How does a nanobody hold on to a helical surface that mixes greasy and aromatic side chains with charges of both signs? It has to cover the former closely while finding partners for the latter, or keeping clear of them. Here that surface belongs to a hemerythrin-like domain-containing protein from Rhodospirillales.

Target: MSAPRRAPHAIGHPDIDRAHSALADVIGVLSAGYCDADLVDTQIKILERYVIEHFALEESLMFDSGYPDLAEHKALHQYFREKVRRLRAQWAETGHPDLHKSIAEDLSDWLSGHIESADRAYIPWILGTLTAE

Starting nanobody: QVQLQESGGGLVQAGGSLRLSCAASGSTYTTEWEGWYRQAPGKQRELLASIDSDGSTFYADSVKDRFTISRDNAKNTVYLQINSLKPEDTAVYYCNSIVAINRTRLEVYWGQGTQVTVSS

The two are predicted to dock like this:
């Protein structure tokens, strides 16, 4: 089964590309026609680790490189952290039968938009092709 | 295009309070998330509090129990009540808005900032 919409394009940093692939895998699992509650719970836990570990890595790399729009990028990350927190709460309260497909659509939209705009903007800085000033 | 304007900063003695306001104008898009940040000289801008479209709030540990975020949708205004102020709260305070342009595109807007100075 293919990923919803499309798989993320590699951006050239192995740790970042690995993290984006992990999110694509979550989307793939949740896009299936059926997901039992244990499978959904596992995917939400993977997503929670993603927003803790991957965002910290990105923010650290951006800070160290001198990326000028770090504050803007961190605001987008904080928005997504709050969405994931709310998603966990909604799942814990309802276990709604359609929730896993809605989750997959939201994550697919996030991944596509975030990678193609925000993440691509900082990559030249962390790879050293651009510098501050 | 969203324009944000902060107000309510100023000089206050330690232990005092201020109410900061962030008025939004110029947008036809739905705001997904609003936040208050501060930045002291030589430091990174830090998130203090946020409120999402459902009214759910978040607070940083450093300001929990002293700061309260709220929103008045009729006035397109977000407030930050800052109580029990300490000299280390001295900073420029910024509001922030995240607006969904479409399902995959978010845009981030910042106000110009309002100075809060806490004297001992």
């Amino acid at each position: 089964m293919s990923a919803p919409r499309r798989a993320p394009h590699a951006i050239g940093h192995p740790d970042i590309d690995r993290a984006h692939s992990a999110l694509a895998d979550v989307i793939g699992v949740l896009s299936a026609g059926y997901c039992d509650a244990d499978l959904v719970d596992t995917q939400i836990k993977i997503l929670e680790r993603y927003v803790i570990e991957h965002f910290a890595l990105e923010e650290s790399l951006m800070f160290d490189s001198g990326y000028p729009d770090l504050a803007e990028h961190k605001a987008l990350h904080q928005y997504f952290r709050e969405k994931v927190r709310r998603l966990r709460a909604q799942w814990a309260e309802t276990g709604h039968p359609d929730l896993h497909k809605s989750i997959a659509e939201d994550l697919s939209d996030w991944l596509s938009g975030h990678i193609e705009s925000a993440d691509r903007a900082y990559i030249p800085w962390i790879l050293g092709t651009l510098t501050a000033e | 295009q969203v324009q944000l304007q902060e107000s309510g900063g100023g000089l206050v003695q330690a232990g005092g309070s201020l109410r900061l306001s962030c008025a939004a104008s110029g947008s036809t898009y739905t705001t997904e998330w609003e936040g208050w940040y501060r930045q002291a000289p030589g430091k990174q801008r830090e998130l203090l509090a946020s409120i999402d479209s459902d009214g759910s709030t978040f607070y940083a540990d450093s300001v929990k129990d002293r700061f309260t975020i709220s929103r008045d949708n009729a006035k397109n205004t977000v407030y930050l009540q800052i109580n029990s102020l300490k000299p280390e709260d001295t900073a420029v305070y910024y509001c922030n808005s995240i607006v969904a342009i479409n399902r995959t595109r978010l845009e981030v807007y910042w106000g110009q900032g309002t100075q809060v100075t806490v004297s001992s």

Every structure and every verdict on binding here is computed, not measured. Numbering runs sequentially along each chain, with no antibody scheme. Each candidate is compared with the working design, the best so far, and all swaps are in the binder.

## Candidate 1

Q: What do D52Y, D54E and F58M do in CDR2?

A: Together they are predicted to be harmless, and the starting design stays. Y52 gives up a salt bridge to target R86 but lies against Y79, E82 and R86, hydrogen bonding to the backbone of Y79 and K83. E54 keeps its predecessor's bridge to R86, while M58 shifts from target E82 to R85. Gains and losses may cancel.

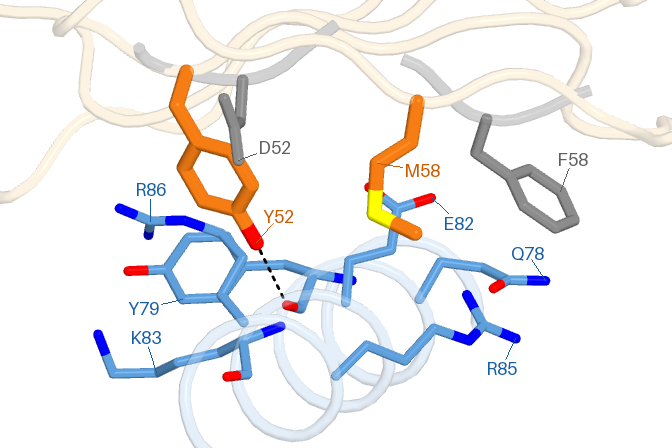
D52Y and F58M near target Y79, E82, R85 and R86, with old side chains gray, new ones orange and target residues blue. Here and below, any dashes link polar atoms that lie close in one sampled model; only those that persist from model to model count as bonds in the text.

## Candidate 2

Q: What about S56L with F58Y, also in CDR2?

A: Predicted binding is about the same, so neither is kept. Y58 rests on target E82 as phenylalanine does, suggesting that the hydroxyl adds little. L56 only grazes target R86, which serine lies against.

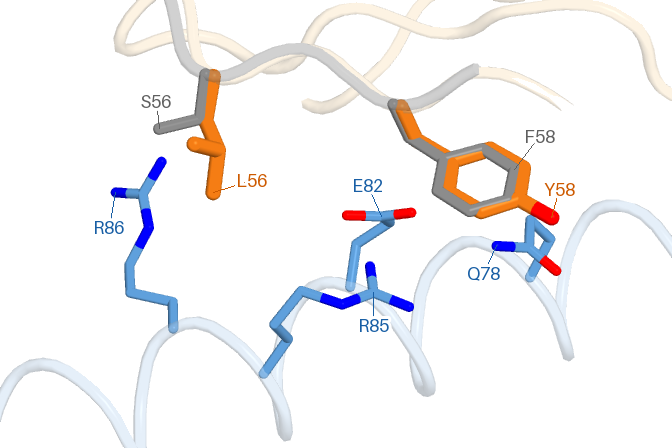
S56L and F58Y beside target E82, R85 and R86.

## Candidate 3

Q: How does L106H fare in CDR3?

A: The calculation is indifferent, and leucine stays. L106 touches target L76 and Y79. Histidine leaves L76, hydrogen bonds to Y79 and reaches the target's W110, apparently an even trade.

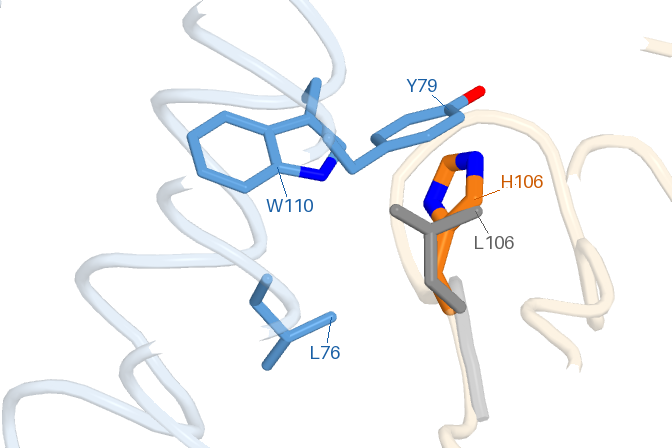
L106H with target L76, Y79 and W110.

## Candidate 4

Q: What follows from F58I in CDR2 with I98L and R103V in CDR3?

A: They are predicted to be very harmful and are dropped. No reliable binding arrangement emerges. The original residues meet target E82 (F58), L76 and Y79 (I98), and D109 (R103). Valine cannot replace arginine's salt bridge to D109, a plausible cost, but no swap is isolated.

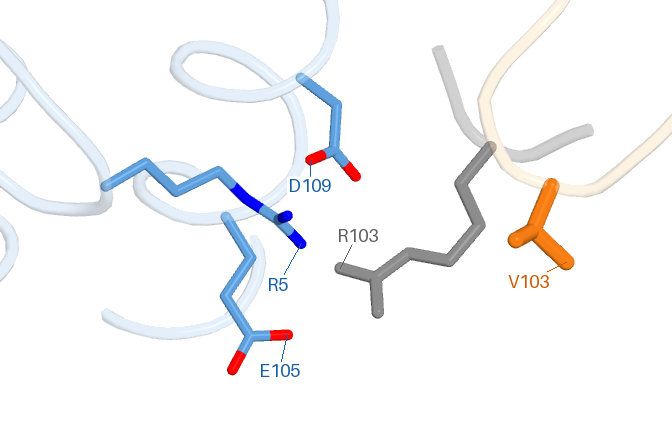
R103V laid onto the working design's pose, near target R5, E105 and D109.

## Candidate 5

Q: And D52G in CDR2 with R103H and L106I in CDR3?

A: This set falls far behind in the prediction and is discarded. The model cannot place it with confidence. Glycine and mostly neutral histidine would forfeit salt bridges to target R86 and D109, while isoleucine reshapes the side chain facing L76 and Y79. Any of these could contribute.

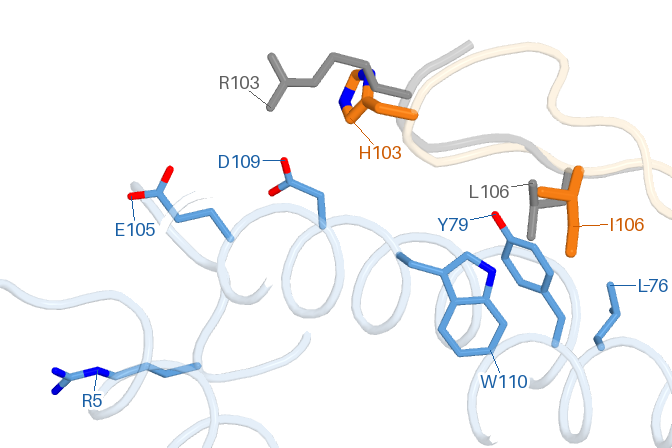
R103H and L106I with target L76, Y79 and D109.

## Candidate 6

Q: What does S56L do alone in CDR2?

A: It is predicted to be harmless, and serine stays. Leucine again only brushes target R86, so its extra carbon seems to find little to cover.

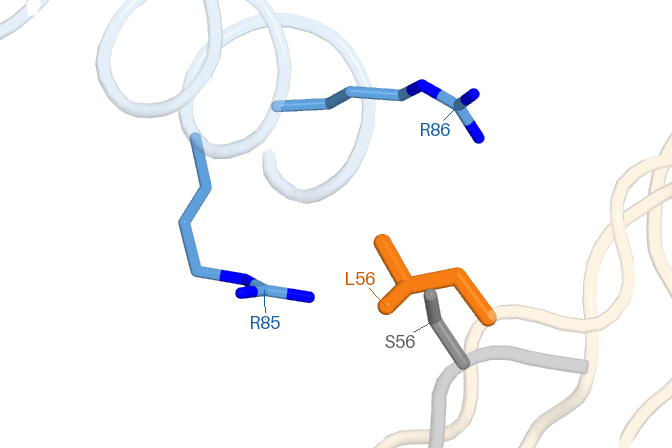
S56L near target R85 and R86.

## Candidate 7

Q: How do D52E, D54Q and S56W change CDR2?

A: They are predicted to stabilize the complex, and this becomes the working design. E52 preserves the salt bridge to target R86, whereas Q54 has no lasting target contact. W56 lies against R86, and binder W33 now reaches target E82. A broad aromatic ring suits arginine's flat, charged end, though the three swaps share the credit.

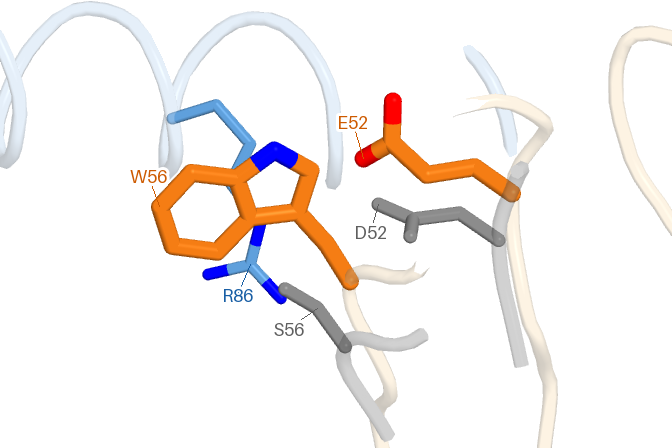
D52E and S56W around target R86.

## Candidate 8

Q: What happens with E52D and W56L in that loop?

A: Predicted binding is weaker, so E52 and W56 remain. The shorter D52 loses the salt bridge and scarcely reaches target R86. L56 moves from R86 to R85, and binder W33 loses target E82. A looser hold on R86 is a likely explanation.

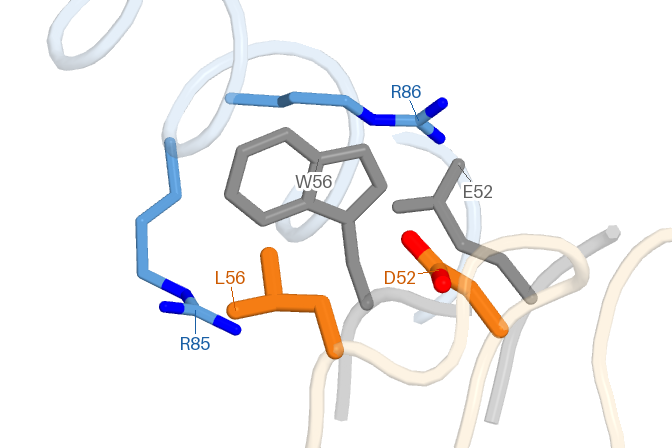
E52D and W56L beside target R85 and R86.

## Candidate 9

Q: Where do W56D and F58Q in CDR2, plus L106A in CDR3, lead?

A: The calculation strongly disfavors them, and none is kept. D56 leaves target R86 for a salt bridge with R85, but sits near the like charge of E82. Q58 only skims E82 and R85, which phenylalanine covers. A106 retains target Y79 but loses L76 and W110. Although binder R45 gains target A71, shrinking three hydrophobic side chains probably sacrifices too much surface.

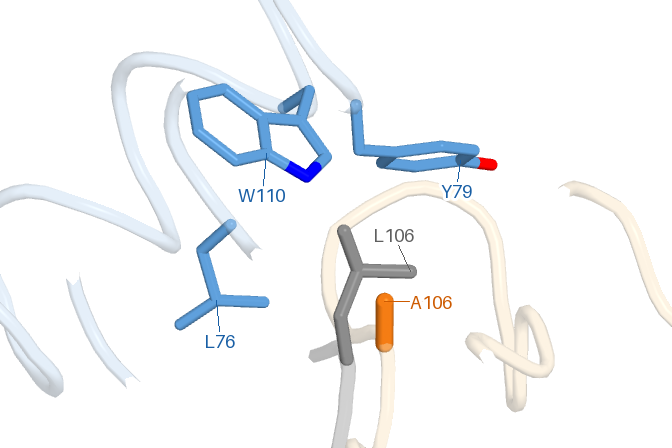
L106A with target L76, Y79 and W110.

## Candidate 10

Q: What does W33M do in CDR1?

A: It is predicted to be helpful and joins the working design. Methionine keeps tryptophan's contacts with target Y79 and E82 but lets go of Q78, and binder V108 gains target A75. The slimmer, flexible chain may let the surfaces settle together.

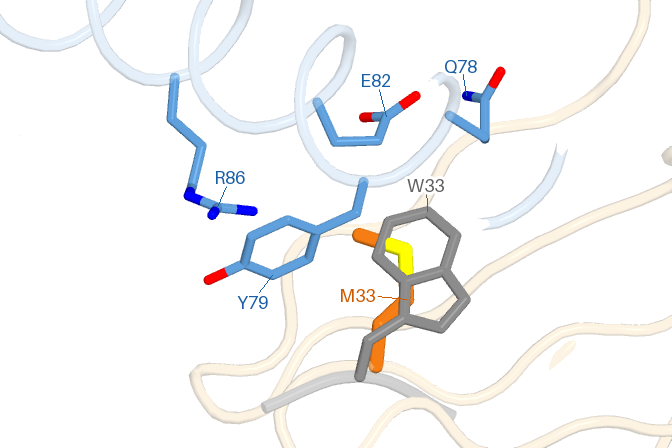
W33M among target Q78, Y79 and E82.

## Candidate 11

Q: How about W56D in CDR2 with R103H and L106Y in CDR3?

A: The trio comes out behind in the prediction and is set aside. D56 bridges to target R85, abandoning tryptophan's contacts with R86 and A89. H103 loses arginine's bridges to target E105 and D109, hardly reaching the latter. Y106 keeps Y79 but not L76, and binder V108 loses target E72. The new bridge apparently cannot repay these losses.

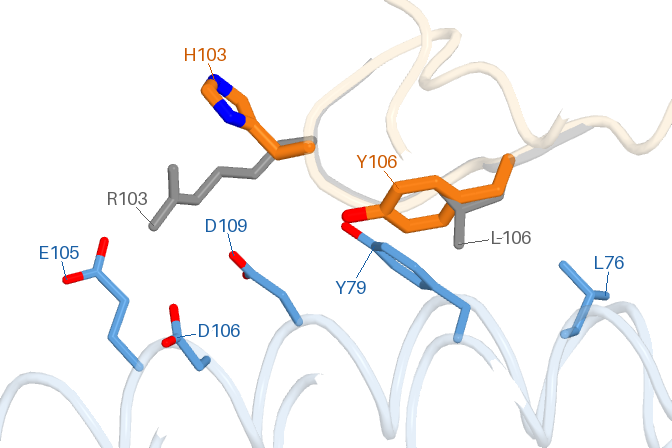
R103H and L106Y near target L76, Y79, E105 and D109.

## Candidate 12

Q: What comes of T104N and V108R in CDR3?

A: They are predicted to destabilize the complex severely and are dropped. No dependable complex is modelled. In the working design T104 touches target D109, and V108 nestles against E72, A75 and L76. Arginine may be too long and polar there, though asparagine could also be responsible.

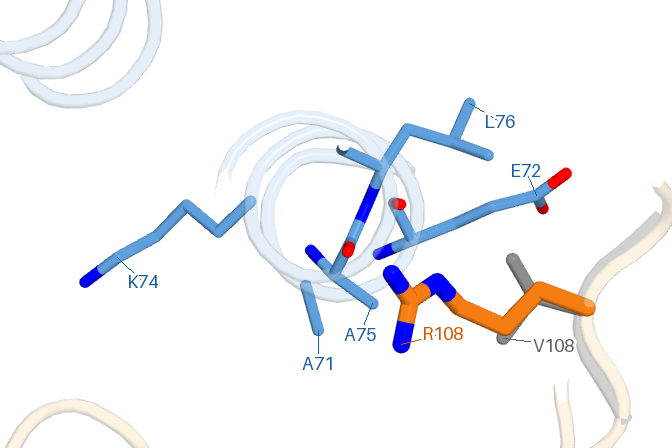
V108R laid onto the working design's pose, by target E72, A75 and L76.

## Candidate 13

Q: What is the effect of I98W in CDR3?

A: Predicted binding is far weaker, so isoleucine stays. I98 fits against target A75 and Y79, whereas the tryptophan variant has no trustworthy placement. This swap stands alone, suggesting that the space cannot take so large a ring.

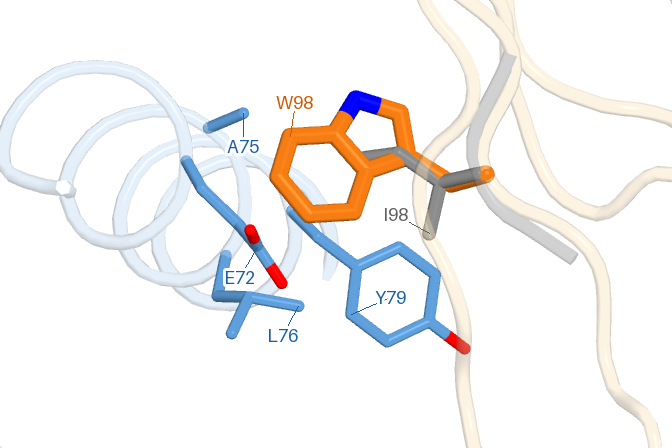
I98W laid onto the working design's pose, near target A75, L76 and Y79.

## Candidate 14

Q: How do M33R in CDR1, S50H in CDR2 and L106F in CDR3 combine?

A: They are heavily disfavored by the calculation and go no further. R33 keeps target Y79 but loses E82, which H50 presses against more fully than serine does. F106 trades target L76 for W110 while holding Y79. Binder E52 ends up near the like-charged E82, and binder F58, R103 and V108 lose their packing against E82, D109 and A75, respectively. The disturbance looks widespread, with no single culprit.

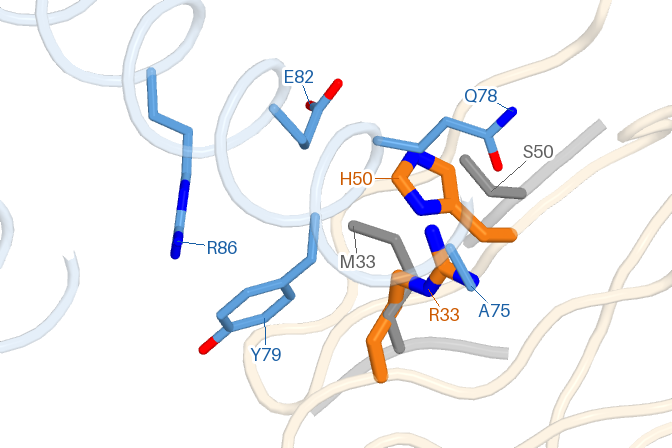
M33R and S50H near target Q78, Y79 and E82.

## Candidate 15

Q: What does L106H do in the present CDR3?

A: Predicted binding again hardly changes, and leucine remains. Histidine gives up target L76 for the target's W110 and a hydrogen bond to Y79, so this position seems to accept either arrangement.

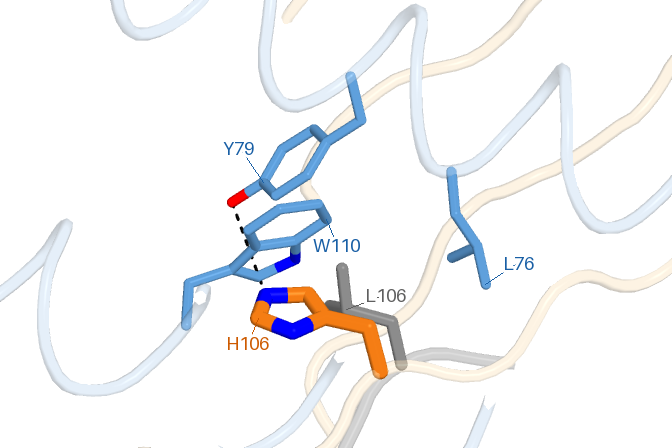
L106H beside target L76, Y79 and W110.

## Candidate 16

Q: What results from S50D and E52D in CDR2?

A: The pair comes out ahead in the prediction and is carried forward. Where serine only grazes target E82, D50 hydrogen bonds to Q78, despite lying near E82's negative charge. D52 keeps the salt bridge to target R86, unlike in candidate 8, where W56 is also replaced. The new hydrogen bond may help, but neither swap is tested alone.

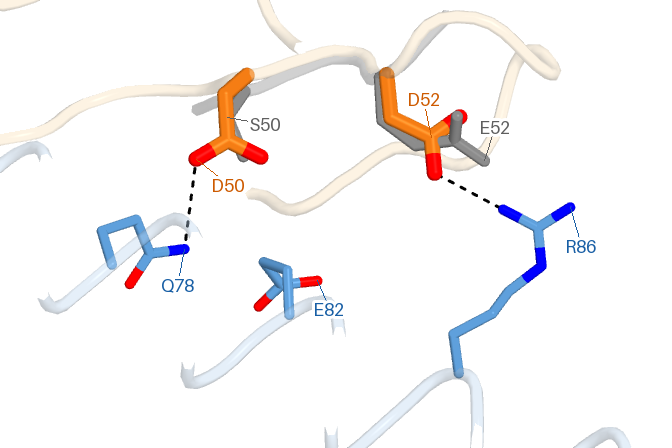
S50D and E52D with target Q78, E82 and R86.

## What this target wants

Candidate 16 is the best overall, with a confidently modelled interface and far stronger predicted binding than the start. It carries W33M, S50D, D54Q and S56W, and position 52 is back to aspartate.

Final nanobody: QVQLQESGGGLVQAGGSLRLSCAASGSTYTTEMEGWYRQAPGKQRELLADIDSQGWTFYADSVKDRFTISRDNAKNTVYLQINSLKPEDTAVYYCNSIVAINRTRLEVYWGQGTQVTVSS

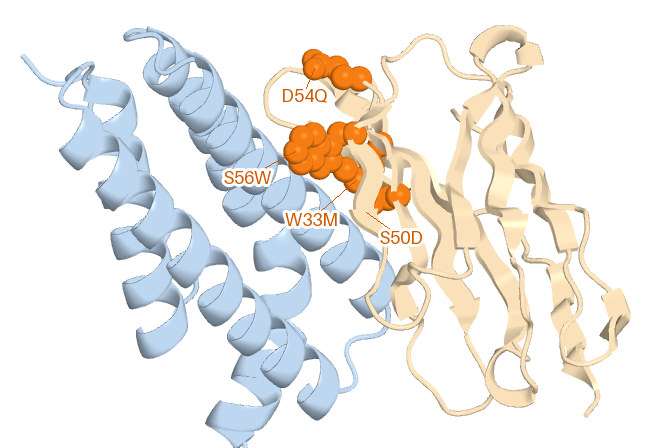
The final complex, with the target pale blue, the binder pale orange and side chains that differ from the start as orange spheres.

The predictions favor moderately sized hydrophobic side chains over target A75, L76 and Y79: binder M33, I98, L106 and V108, with histidine tolerated at 106. Binder E32 adds a hydrogen bond to Y79, and framework Q44, R45, L47 and W110 extend the contact to target F63, A71 and Q78.

Around the charged residues, they favor an acid at binder 52 and tryptophan at 56 for target R86, an aromatic ring at 58 over E82, D50 toward Q78, and R103 paired with D109. Most of this evidence comes from combined swaps.

The clearest thing to avoid is tryptophan at 98. Every candidate that replaces W56 or R103, or puts arginine at 33 or 108, also falls behind in the prediction, though always alongside other swaps.